Scientist: The target is a bacterial CRISPR-associated protein of the Csx3 family, and its site consists mostly of loops and strands. The binder is an antibody Fv.

Target: MVRFEVKELSEIDATLVEFEIVDGVLSVEEGFSIELPEVPFDKGVILSGRGPIWFYGRLLHAYHPSRWVAVFDPRLGAVVVASHWRGVSEGTVIPREKLR

Starting design: VH: EVQLVQSGAEVKKPGASVKVSCKASGYDFTDSDFHWVRQAPGQGLEWIGGISLFFGGTYYRRKFQGRVTMTADTSTSTVYMELSSLRSEDTAVYYCARSLRNYKPGRGGLLYWGQGTLVTVSS VL: DVQVTQSPSSLSASVGDRVTITCRSSQSLLGSSGINYLSWYLHKPGKAPQLLIYDASNRASGVPDRFSGSGSGTDFTLTISSLQPEDFATYYCLQSLDEEMTFGQGTKVEIK

A model of the two together, with the target as the first chain:
């Protein structure tokens, strides 16, 4: 079971999507049956949570229509991995203090 | 107080390039978005492009794509606009501007403006 | 591309008149956060443009109360409630929703 929390960030124009895999390991069948949160696509999306690499692939694919998509890394902050907005460069690191 | 001070007037031949500087004062230079806007004689305001120092990208009006380059030097708190392959139609006053809001592209409008730089392109 | 069109292109008015200028966008400028990506500027020859209104309706710091902005989506209005001598200028709207921001063509406010 995957639990999501979605919040609009106050300082940057982005939605934070946090997930938690509850009750052990996420199977591929469960990972593709789960309904993902809807988010606005006219701003950035930041993905945060502990999960398997293939599940991040599903999440990135689903949220790719957003202006940009970032993945939170506890050591770095949010790393922009895809951007449709030329003013936001792929590889930009958003410091964790901007994610509140 | 945010101030934007631009380089002086330039006279150029067609086919040349011009690089206009805009020195910013303030502690949040690397958090800022800067824009360039021009006005040709008898014409309205025209947005040329912008640079986001926080997000690390540039965005140009399509009309100028391939002729314009916007850069920054953080050690001098200065942004630059270079326009190449100049034509007589590029004769204008060029303004740099800084957005009111950091981190939120397109929000808050262009609050702080430089004094303008006249670029004259004539044979 | 998002295009914005101002109306009228010019107008003549007297000190004390109420002036309205409209800006119409080819696409909605209303973002998902409920904010409109539209701003208004005053411009006089030989001076830098001056921001009047941002986010469609917010007055910039130091801008007199006689200036107000309204509208949402595709239709926006700048209102000057009582025109002053220093208000004779050209006014521009700017859309900033798109990566390629665009100014309206301008509205020249002239003394009658």
């Amino acid at each position: 079971m995957v639990r999501f929390e979605v919040k609009e960030l106050s300082e940057i124009d982005a939605t934070l999507v946090e997930f938690e895999i509850v009750d052990g390991v996420l199977s591929v069948e469960e990972g593709f049956s789960i309904e993902l949160p809807e988010v606005p696509f006219d701003k950035g999306v930041i993905l945060s949570g502990r999960g398997p690499i293939w599940f991040y692939g599903r999440l990135l694919h689903a949220y790719h229509p957003s202006r940009w998509v970032a993945v939170f890394d506890p050591r770095l902050g949010a790393v922009v991995v895809a951007s449709h907005w030329r003013g936001v460069s792929e590889g930009t690191v958003i410091p964790r203090e901007k994610l509140r | 107080e945010v101030q934007l001070v631009q380089s002086g007037a330039e006279v150029k031949k067609p086919g040349a390039s011009v690089k206009v500087s805009c020195k910013a004062s303030g502690y949040d230079f690397t958090d800022s978005d800067f824009h360039w806007v021009r006005q040709a004689p008898g014409q309205g305001l025209e947005w040329i492009g912008g640079i986001s120092l926080f997000f690390g990208g540039t965005y140009y009006r399509r009309k100028f794509q391939g002729r314009v380059t916007m850069t920054a030097d953080t050690s001098t708190s200065t942004v630059y606009m270079e326009l190449s392959s100049l034509r007589s139609e590029d004769t204008a006053v060029y303004y740099c501007a800084r957005s009111l809001r950091n981190y939120k592209p397109g929000r808050g409008g262009l609050l702080y403006w430089g004094q303008g730089t006249l670029v004259t392109v004539s044979s | 591309d998002v295009q914005v069109t101002q109306s009228p292109s010019s107008l003549s008015a007297s000190v004390g008149d109420r002036v309205t200028i409209t800006c119409r966008s080819s696409q909605s400028l209303l973002g998902s956060s409920g904010i409109n990506y539209l701003s208004w500027y005053l411009h006089k020859p030989g001076k830098a443009p001056q921001l009047l209104i941002y986010d469609a309706s917010n007055r910039a710091s130091g801008v007199p109360d006689r200036f107000s902005g309204s509208g949402s989506g595709t239709d926006f209005t700048l209102t000057i409630s009582s025109l002053q001598p220093e208000d004779f200028a050209t006014y521009y709207c700017l859309q900033s929703l798109d990566e390629e921001m665009t100014f309206g063509q301008g509205t020249k406010v002239e003394i009658k």

Colleague: All structures and outcomes here are computed, not measured. H: and L: mark the binder's heavy and light chains, each numbered sequentially; target residues have no prefix. Each step modifies the parent, the best design so far.

Scientist: H:G57 in CDR-H2 makes a backbone hydrogen bond with G87. How does H:G57R stack up against the parent?

Colleague: Far behind in predicted binding. No reliable pose emerges; arginine probably cannot fit where the backbones meet.

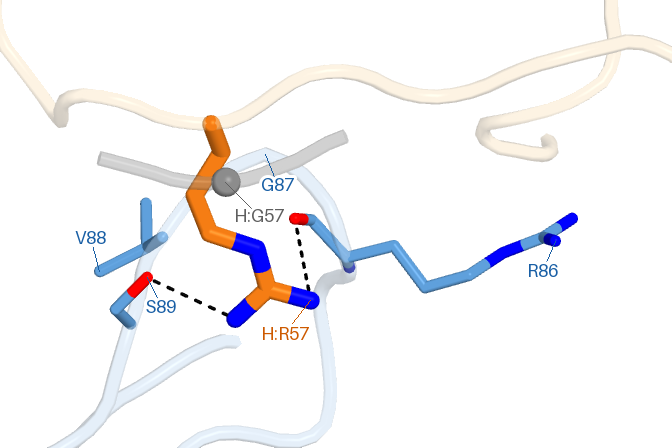
H:G57R beside R86, G87 and S89, with the old side chain gray, the new orange and target residues blue. In every panel, a dashed line is a polar contact in that particular model; only those that persist from model to model count as bonds in the text.

Scientist: H:K104 contacts S10 through D13, while L:E99 lies against W85 and salt-bridges R86. Does binding rise after H:K104Y with L:E99F?

Colleague: No, it is predicted to fall sharply, with no dependable pose. Losing the salt bridge may contribute, but neither change is isolated.

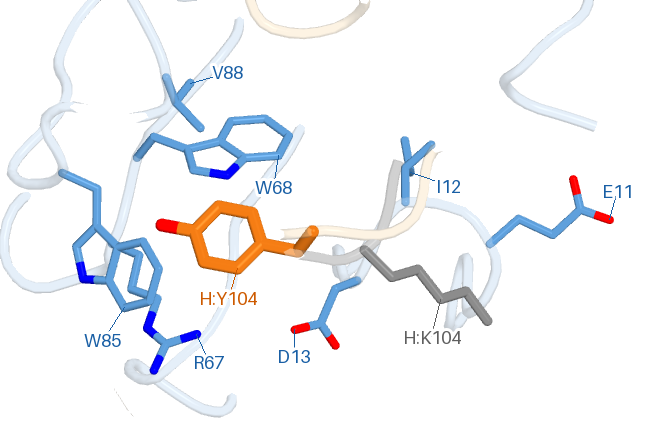
H:K104Y near E11, I12, D13 and W85.

Scientist: H:N102 in CDR-H3 grazes E11, and L:E100 in CDR-L3 has no stable contact. Does H:N102L with L:E100D retain less affinity?

Colleague: No, it is predicted to hold much more, and becomes the parent. The leucine only brushes E11 and the aspartate R86, while H:F55 gains packing on I94 and H:Y59 on R86. The benefit may be indirect, through loop shape.

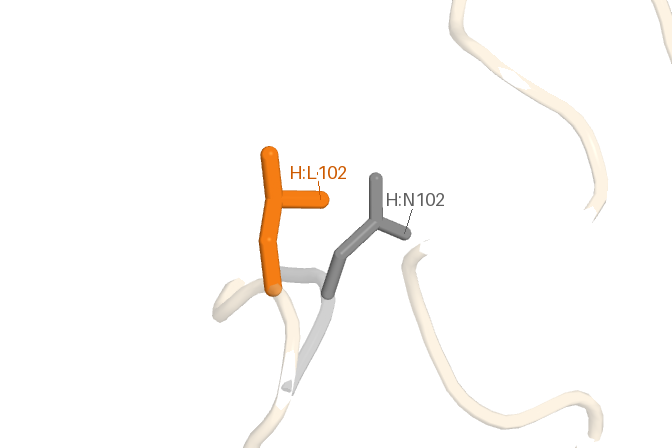
H:N102L, with no target residue close enough to draw.

Scientist: In CDR-L1, L:I35 skims K43, and L:Y37 hydrogen-bonds to D42 and leans on R67. Is L:I35W with L:Y37Q a downgrade?

Colleague: Yes, a predicted downgrade. Neither new residue keeps a steady contact; glutamine probably cannot replace the tyrosine's reach and flat ring.

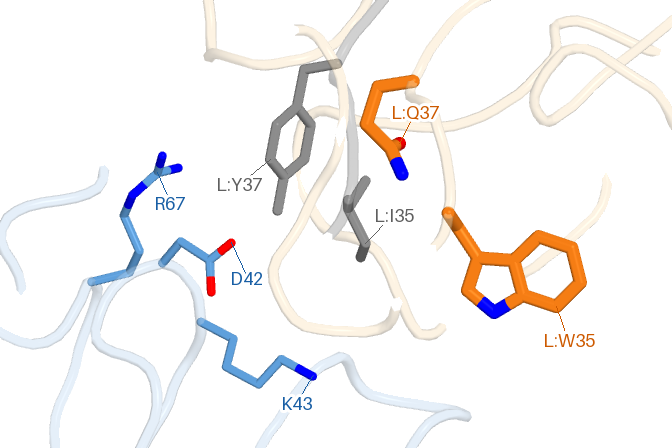
L:Y37Q and L:I35W near D42, K43 and R67.

Scientist: L:G31 brushes D42, and L:E99 bonds with W85, R86 and G87. Where does L:G31A with L:E99R stand?

Colleague: Far behind the parent, by prediction, and its placement is uncertain. Arginine facing R86 plausibly turns attraction into repulsion, though the alanine may contribute.

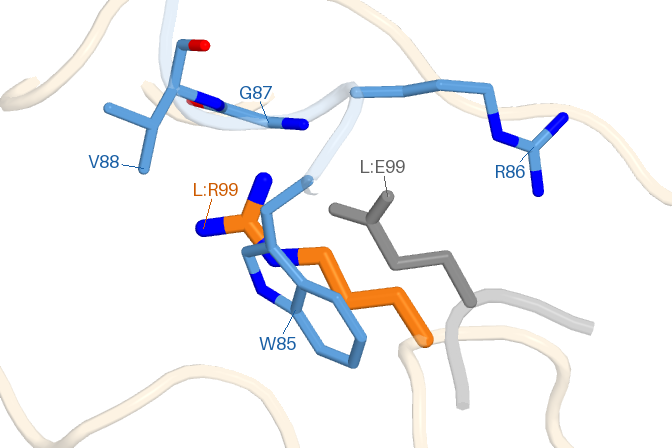
L:E99R laid onto the parent's pose, near W85, R86 and G87.

Scientist: H:G106 grazes W85; L:S33 sits against P40 and K43 and bonds to D42. Does binding rise after H:G106Y with L:S33R?

Colleague: No, modelled binding drops steeply, without a trustworthy pose. Either bulky replacement could crowd the interface.

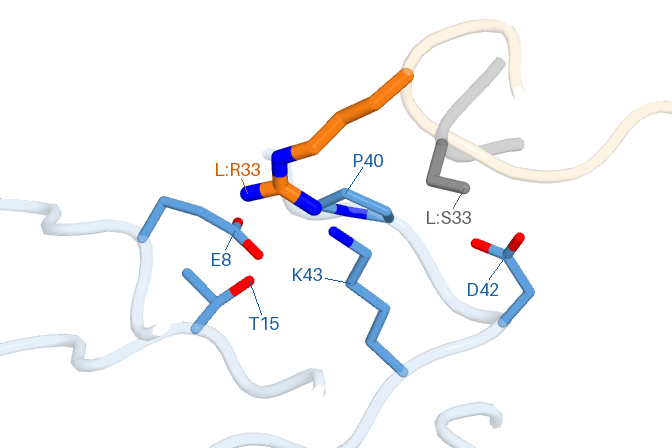
L:S33R laid onto the parent's pose, near P40, D42 and K43.

Scientist: The backbone of H:G56 hydrogen-bonds to S89. Does H:G56R retain less affinity?

Colleague: No, it holds more in the prediction and is carried forward. The S89 bond survives, so a side chain apparently fits, but no new contact explains the gain.

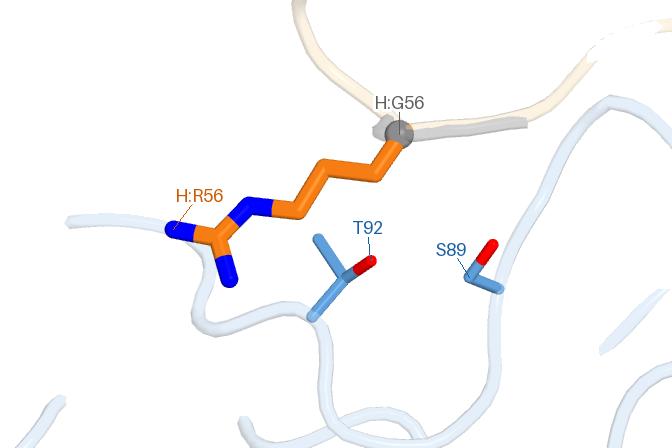
H:G56R beside S89 and T92.

Scientist: H:Y59 rests on R86 and G87. Should H:Y59L count as a downgrade?

Colleague: No, essentially a lateral move in predicted binding, so the parent stays. Leucine lies against W85 and R86, perhaps offsetting hydrogen bonds that L:E99 loses.

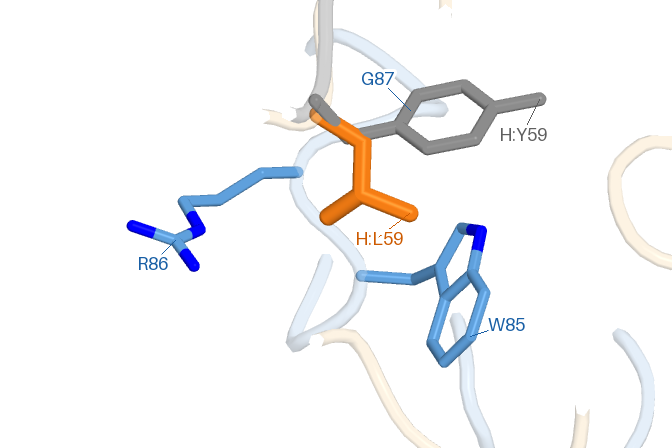
H:Y59L beside W85, R86 and G87.

Scientist: H:G57 now lightly touches R86, G87 and S89. How does H:G57N compare?

Colleague: It is predicted to trail far behind. Asparagine presses on G87, while H:F55 and H:R56 lose backbone bonds to S89. The side chain seems to pry the loop away.

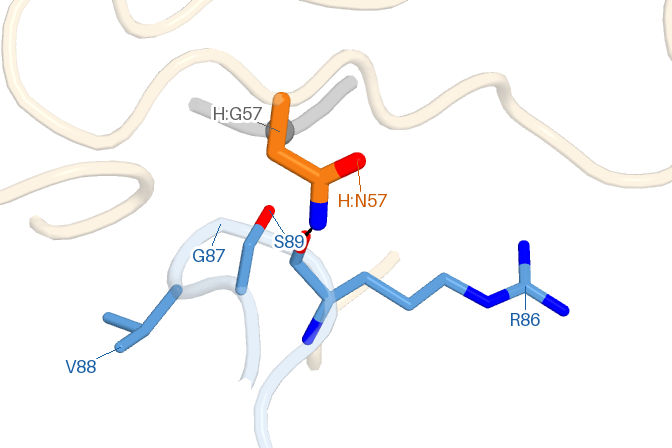
H:G57N beside R86, G87 and S89.

Scientist: H:G57T replaces that same glycine, and L:Y37H replaces the tyrosine holding D42's side chain and backbone. Does binding rise with both?

Colleague: No, computed binding falls greatly. Histidine keeps a bond to D42 and threonine reaches R86 through V88, but H:F55 loses its W68 packing and backbone bonds to S89 and T92. Loop displacement again looks likely.

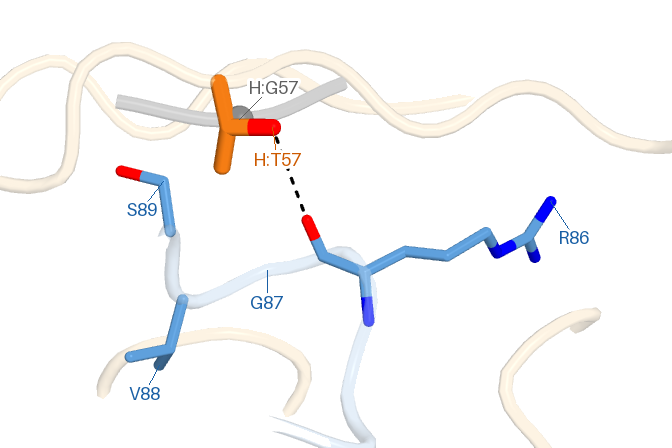
H:G57T beside R86, G87 and V88.

Scientist: Suppose H:G57T comes instead with L:D98I, whose aspartate skims W85. Is less affinity retained?

Colleague: Yes, far less is predicted. Isoleucine has no lasting contact. Threonine bonds to R86 and S89, yet H:F55 and H:R56 lose backbone bonds to S89, echoing the asparagine and suggesting too little room.

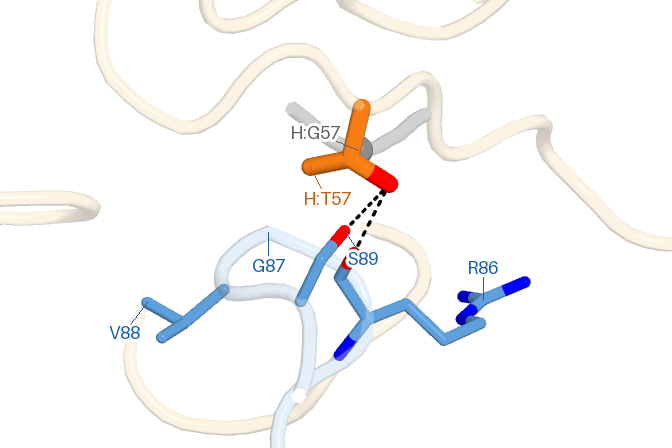
H:G57T beside R86, G87 and S89.

Scientist: H:K104 touches S10 and D13, and L:E99 grips W85 through G87. Is H:K104P with L:E99D a downgrade?

Colleague: No, the prediction is about level, and the parent stays. Proline meets V88, and aspartate keeps the R86 salt bridge. The lysine looks dispensable, and a shorter acid seems adequate.

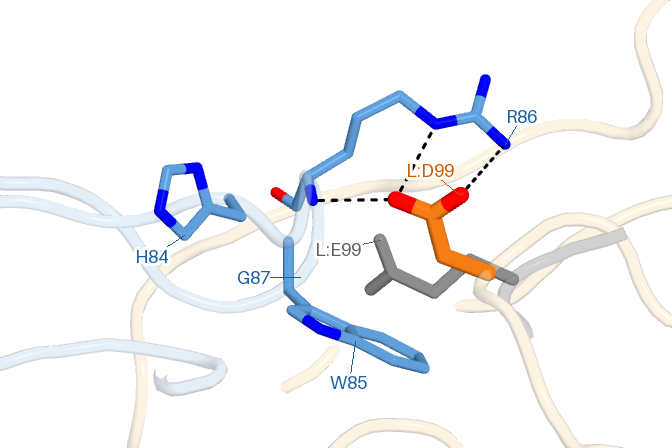
L:E99D beside W85, R86 and G87.

Scientist: H:F54 nestles among I12, I94, P95 and K98; the backbone of L:L97 bonds to R67. How does H:F54I with L:L97G stack up?

Colleague: Behind the parent in modelled binding. Isoleucine merely grazes T92, and glycine R67 and W85. The ring's hydrophobic coverage, the R67 bond or both are probably missed.

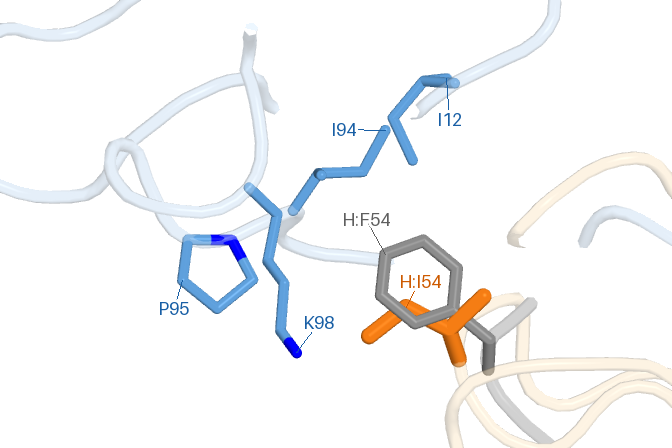
H:F54I near I12, I94, P95 and K98.

Scientist: L:S33 contacts P40, D42 and K43, while L:D98 brushes W85. Does binding rise after L:S33Y with L:D98R?

Colleague: No, a large fall is predicted. Arginine still only brushes W85. Tyrosine lies on E8, P40 and K43 without bonding to D42, and L:Y37 loses part of its hold there. Bulk may unseat CDR-L1, though the charge reversal could also matter.

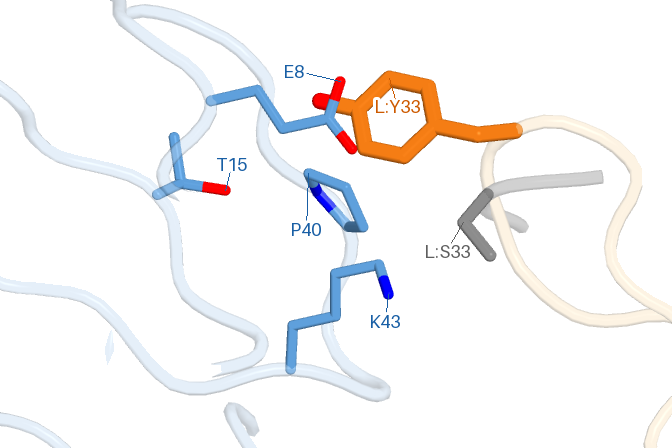
L:S33Y near E8, P40 and K43, with the parent laid onto the new pose.

Scientist: H:T58 skims R86 and G87; H:K104 bonds to S10's backbone and rests on D13. Does H:T58E with H:K104T retain less affinity?

Colleague: No, more is expected, and both changes are kept. Threonine settles against I12 and D13, and H:F55 adds packing on T92. Glutamate only grazes R86 but may complement its charge. Neither change can take sole credit.

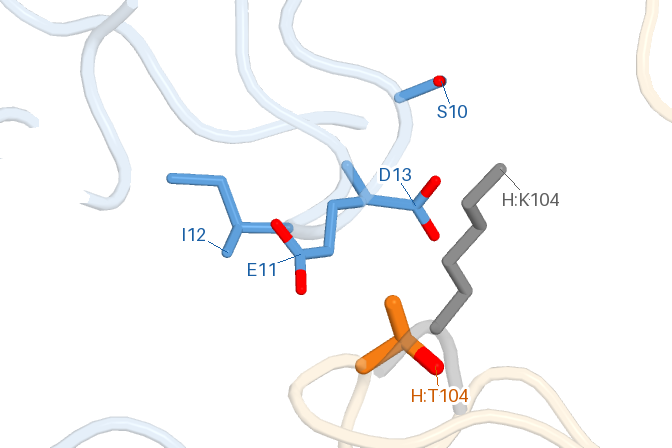
H:K104T beside S10, I12 and D13.

Scientist: H:F55 sits among W68, V88, T92 and I94, and L:L97 has its backbone bond to R67. Is H:F55Y with L:L97F a downgrade?

Colleague: Yes, by prediction. Tyrosine keeps the backbone bonds but loses packing on W68 and T92, and L:F97 loses the R67 bond. A hydroxyl may suit this greasy patch poorly, but either change could be responsible.

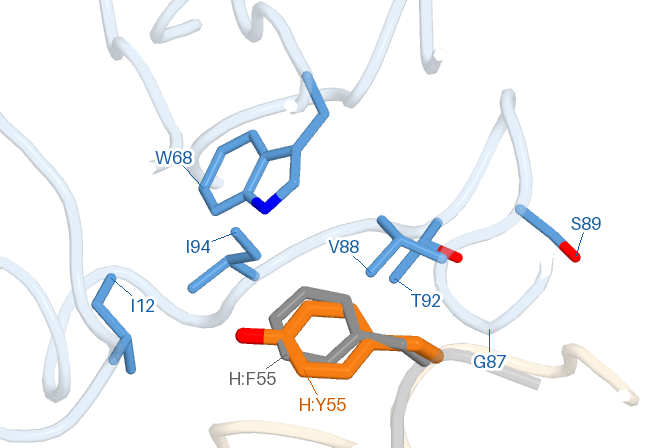
H:F55Y among W68, V88, T92 and I94.

Scientist: H:L102 makes only glancing contact with E11. How does H:L102R fare against the parent?

Colleague: It falls behind in predicted binding. Arginine finds no steady partner despite the nearby acid, and H:T104 loses I12. Leucine may help by shaping CDR-H3.

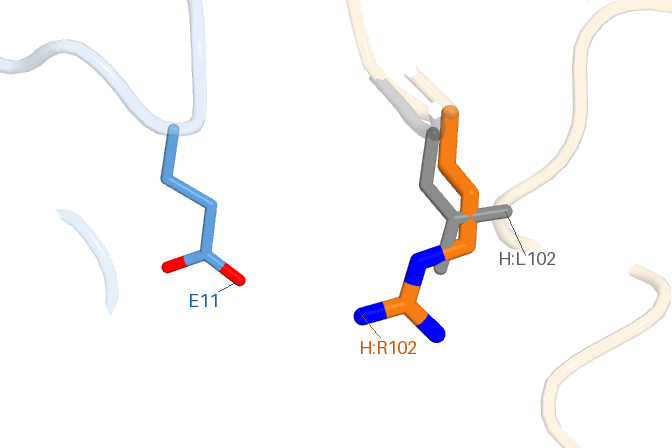
H:L102R near E11.

Scientist: H:R56 bonds to S89 through its backbone, and L:E99 holds W85 through G87. Does binding rise after H:R56N with L:E99Y?

Colleague: No, it is predicted to fall a long way. Asparagine keeps the S89 bond. Tyrosine rests on W85 and R86 but lacks the glutamate's hydrogen bonds and salt bridge, the likelier cause.

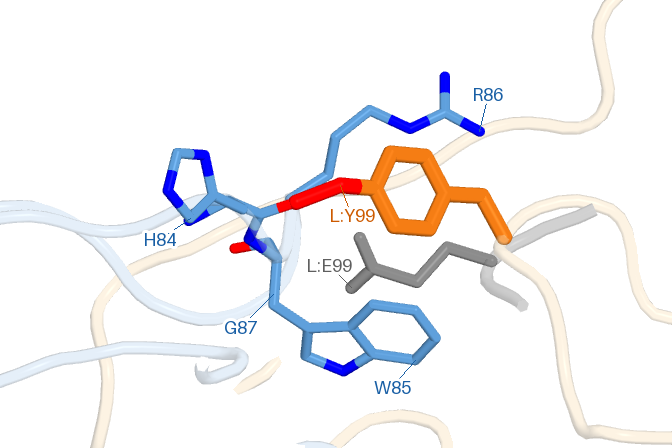
L:E99Y beside W85, R86 and G87.

Scientist: Which design is best overall?

Colleague: The one carrying H:G56R, H:T58E, H:N102L, H:K104T and L:E100D. It is predicted to bind far better than the start, with a confidently modelled interface.

Final design: VH: EVQLVQSGAEVKKPGASVKVSCKASGYDFTDSDFHWVRQAPGQGLEWIGGISLFFRGEYYRRKFQGRVTMTADTSTSTVYMELSSLRSEDTAVYYCARSLRLYTPGRGGLLYWGQGTLVTVSS VL: DVQVTQSPSSLSASVGDRVTITCRSSQSLLGSSGINYLSWYLHKPGKAPQLLIYDASNRASGVPDRFSGSGSGTDFTLTISSLQPEDFATYYCLQSLDEDMTFGQGTKVEIK

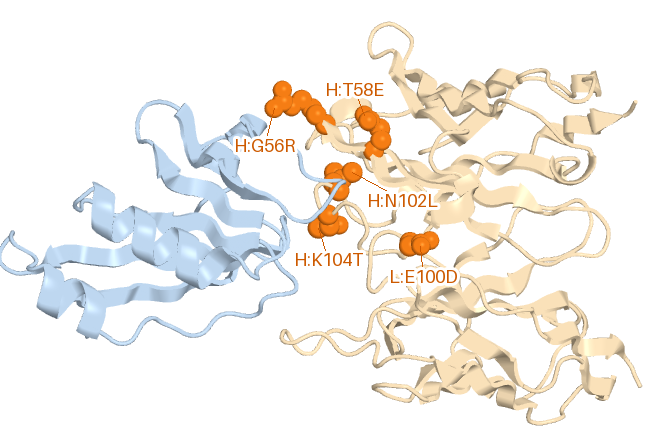
The final complex, with the target pale blue, the binder pale orange and changed side chains as orange spheres.

Scientist: What does this target want from a binder?

Colleague: The predictions favor phenylalanines at H:54 and H:55 over the hydrophobic surface of W68, V88, I94 and P95. They favor glycine at H:57, apparently so the neighboring backbone can reach S89. On the light chain, they favor an acid at L:99 facing R86, with a small polar serine at L:33 and tyrosine at L:37 holding D42.

Around that core, they prefer arginine at H:56 and leucine at H:102, while glutamate at H:58, threonine at H:104 and aspartate at L:100 come from favorable pairs. Many of these preferences rest on paired changes and remain inferences. The predictions argue against side chains at H:57, bulk at L:33, removing the charge at L:99, and new contacts that cost the backbone bonds to S89.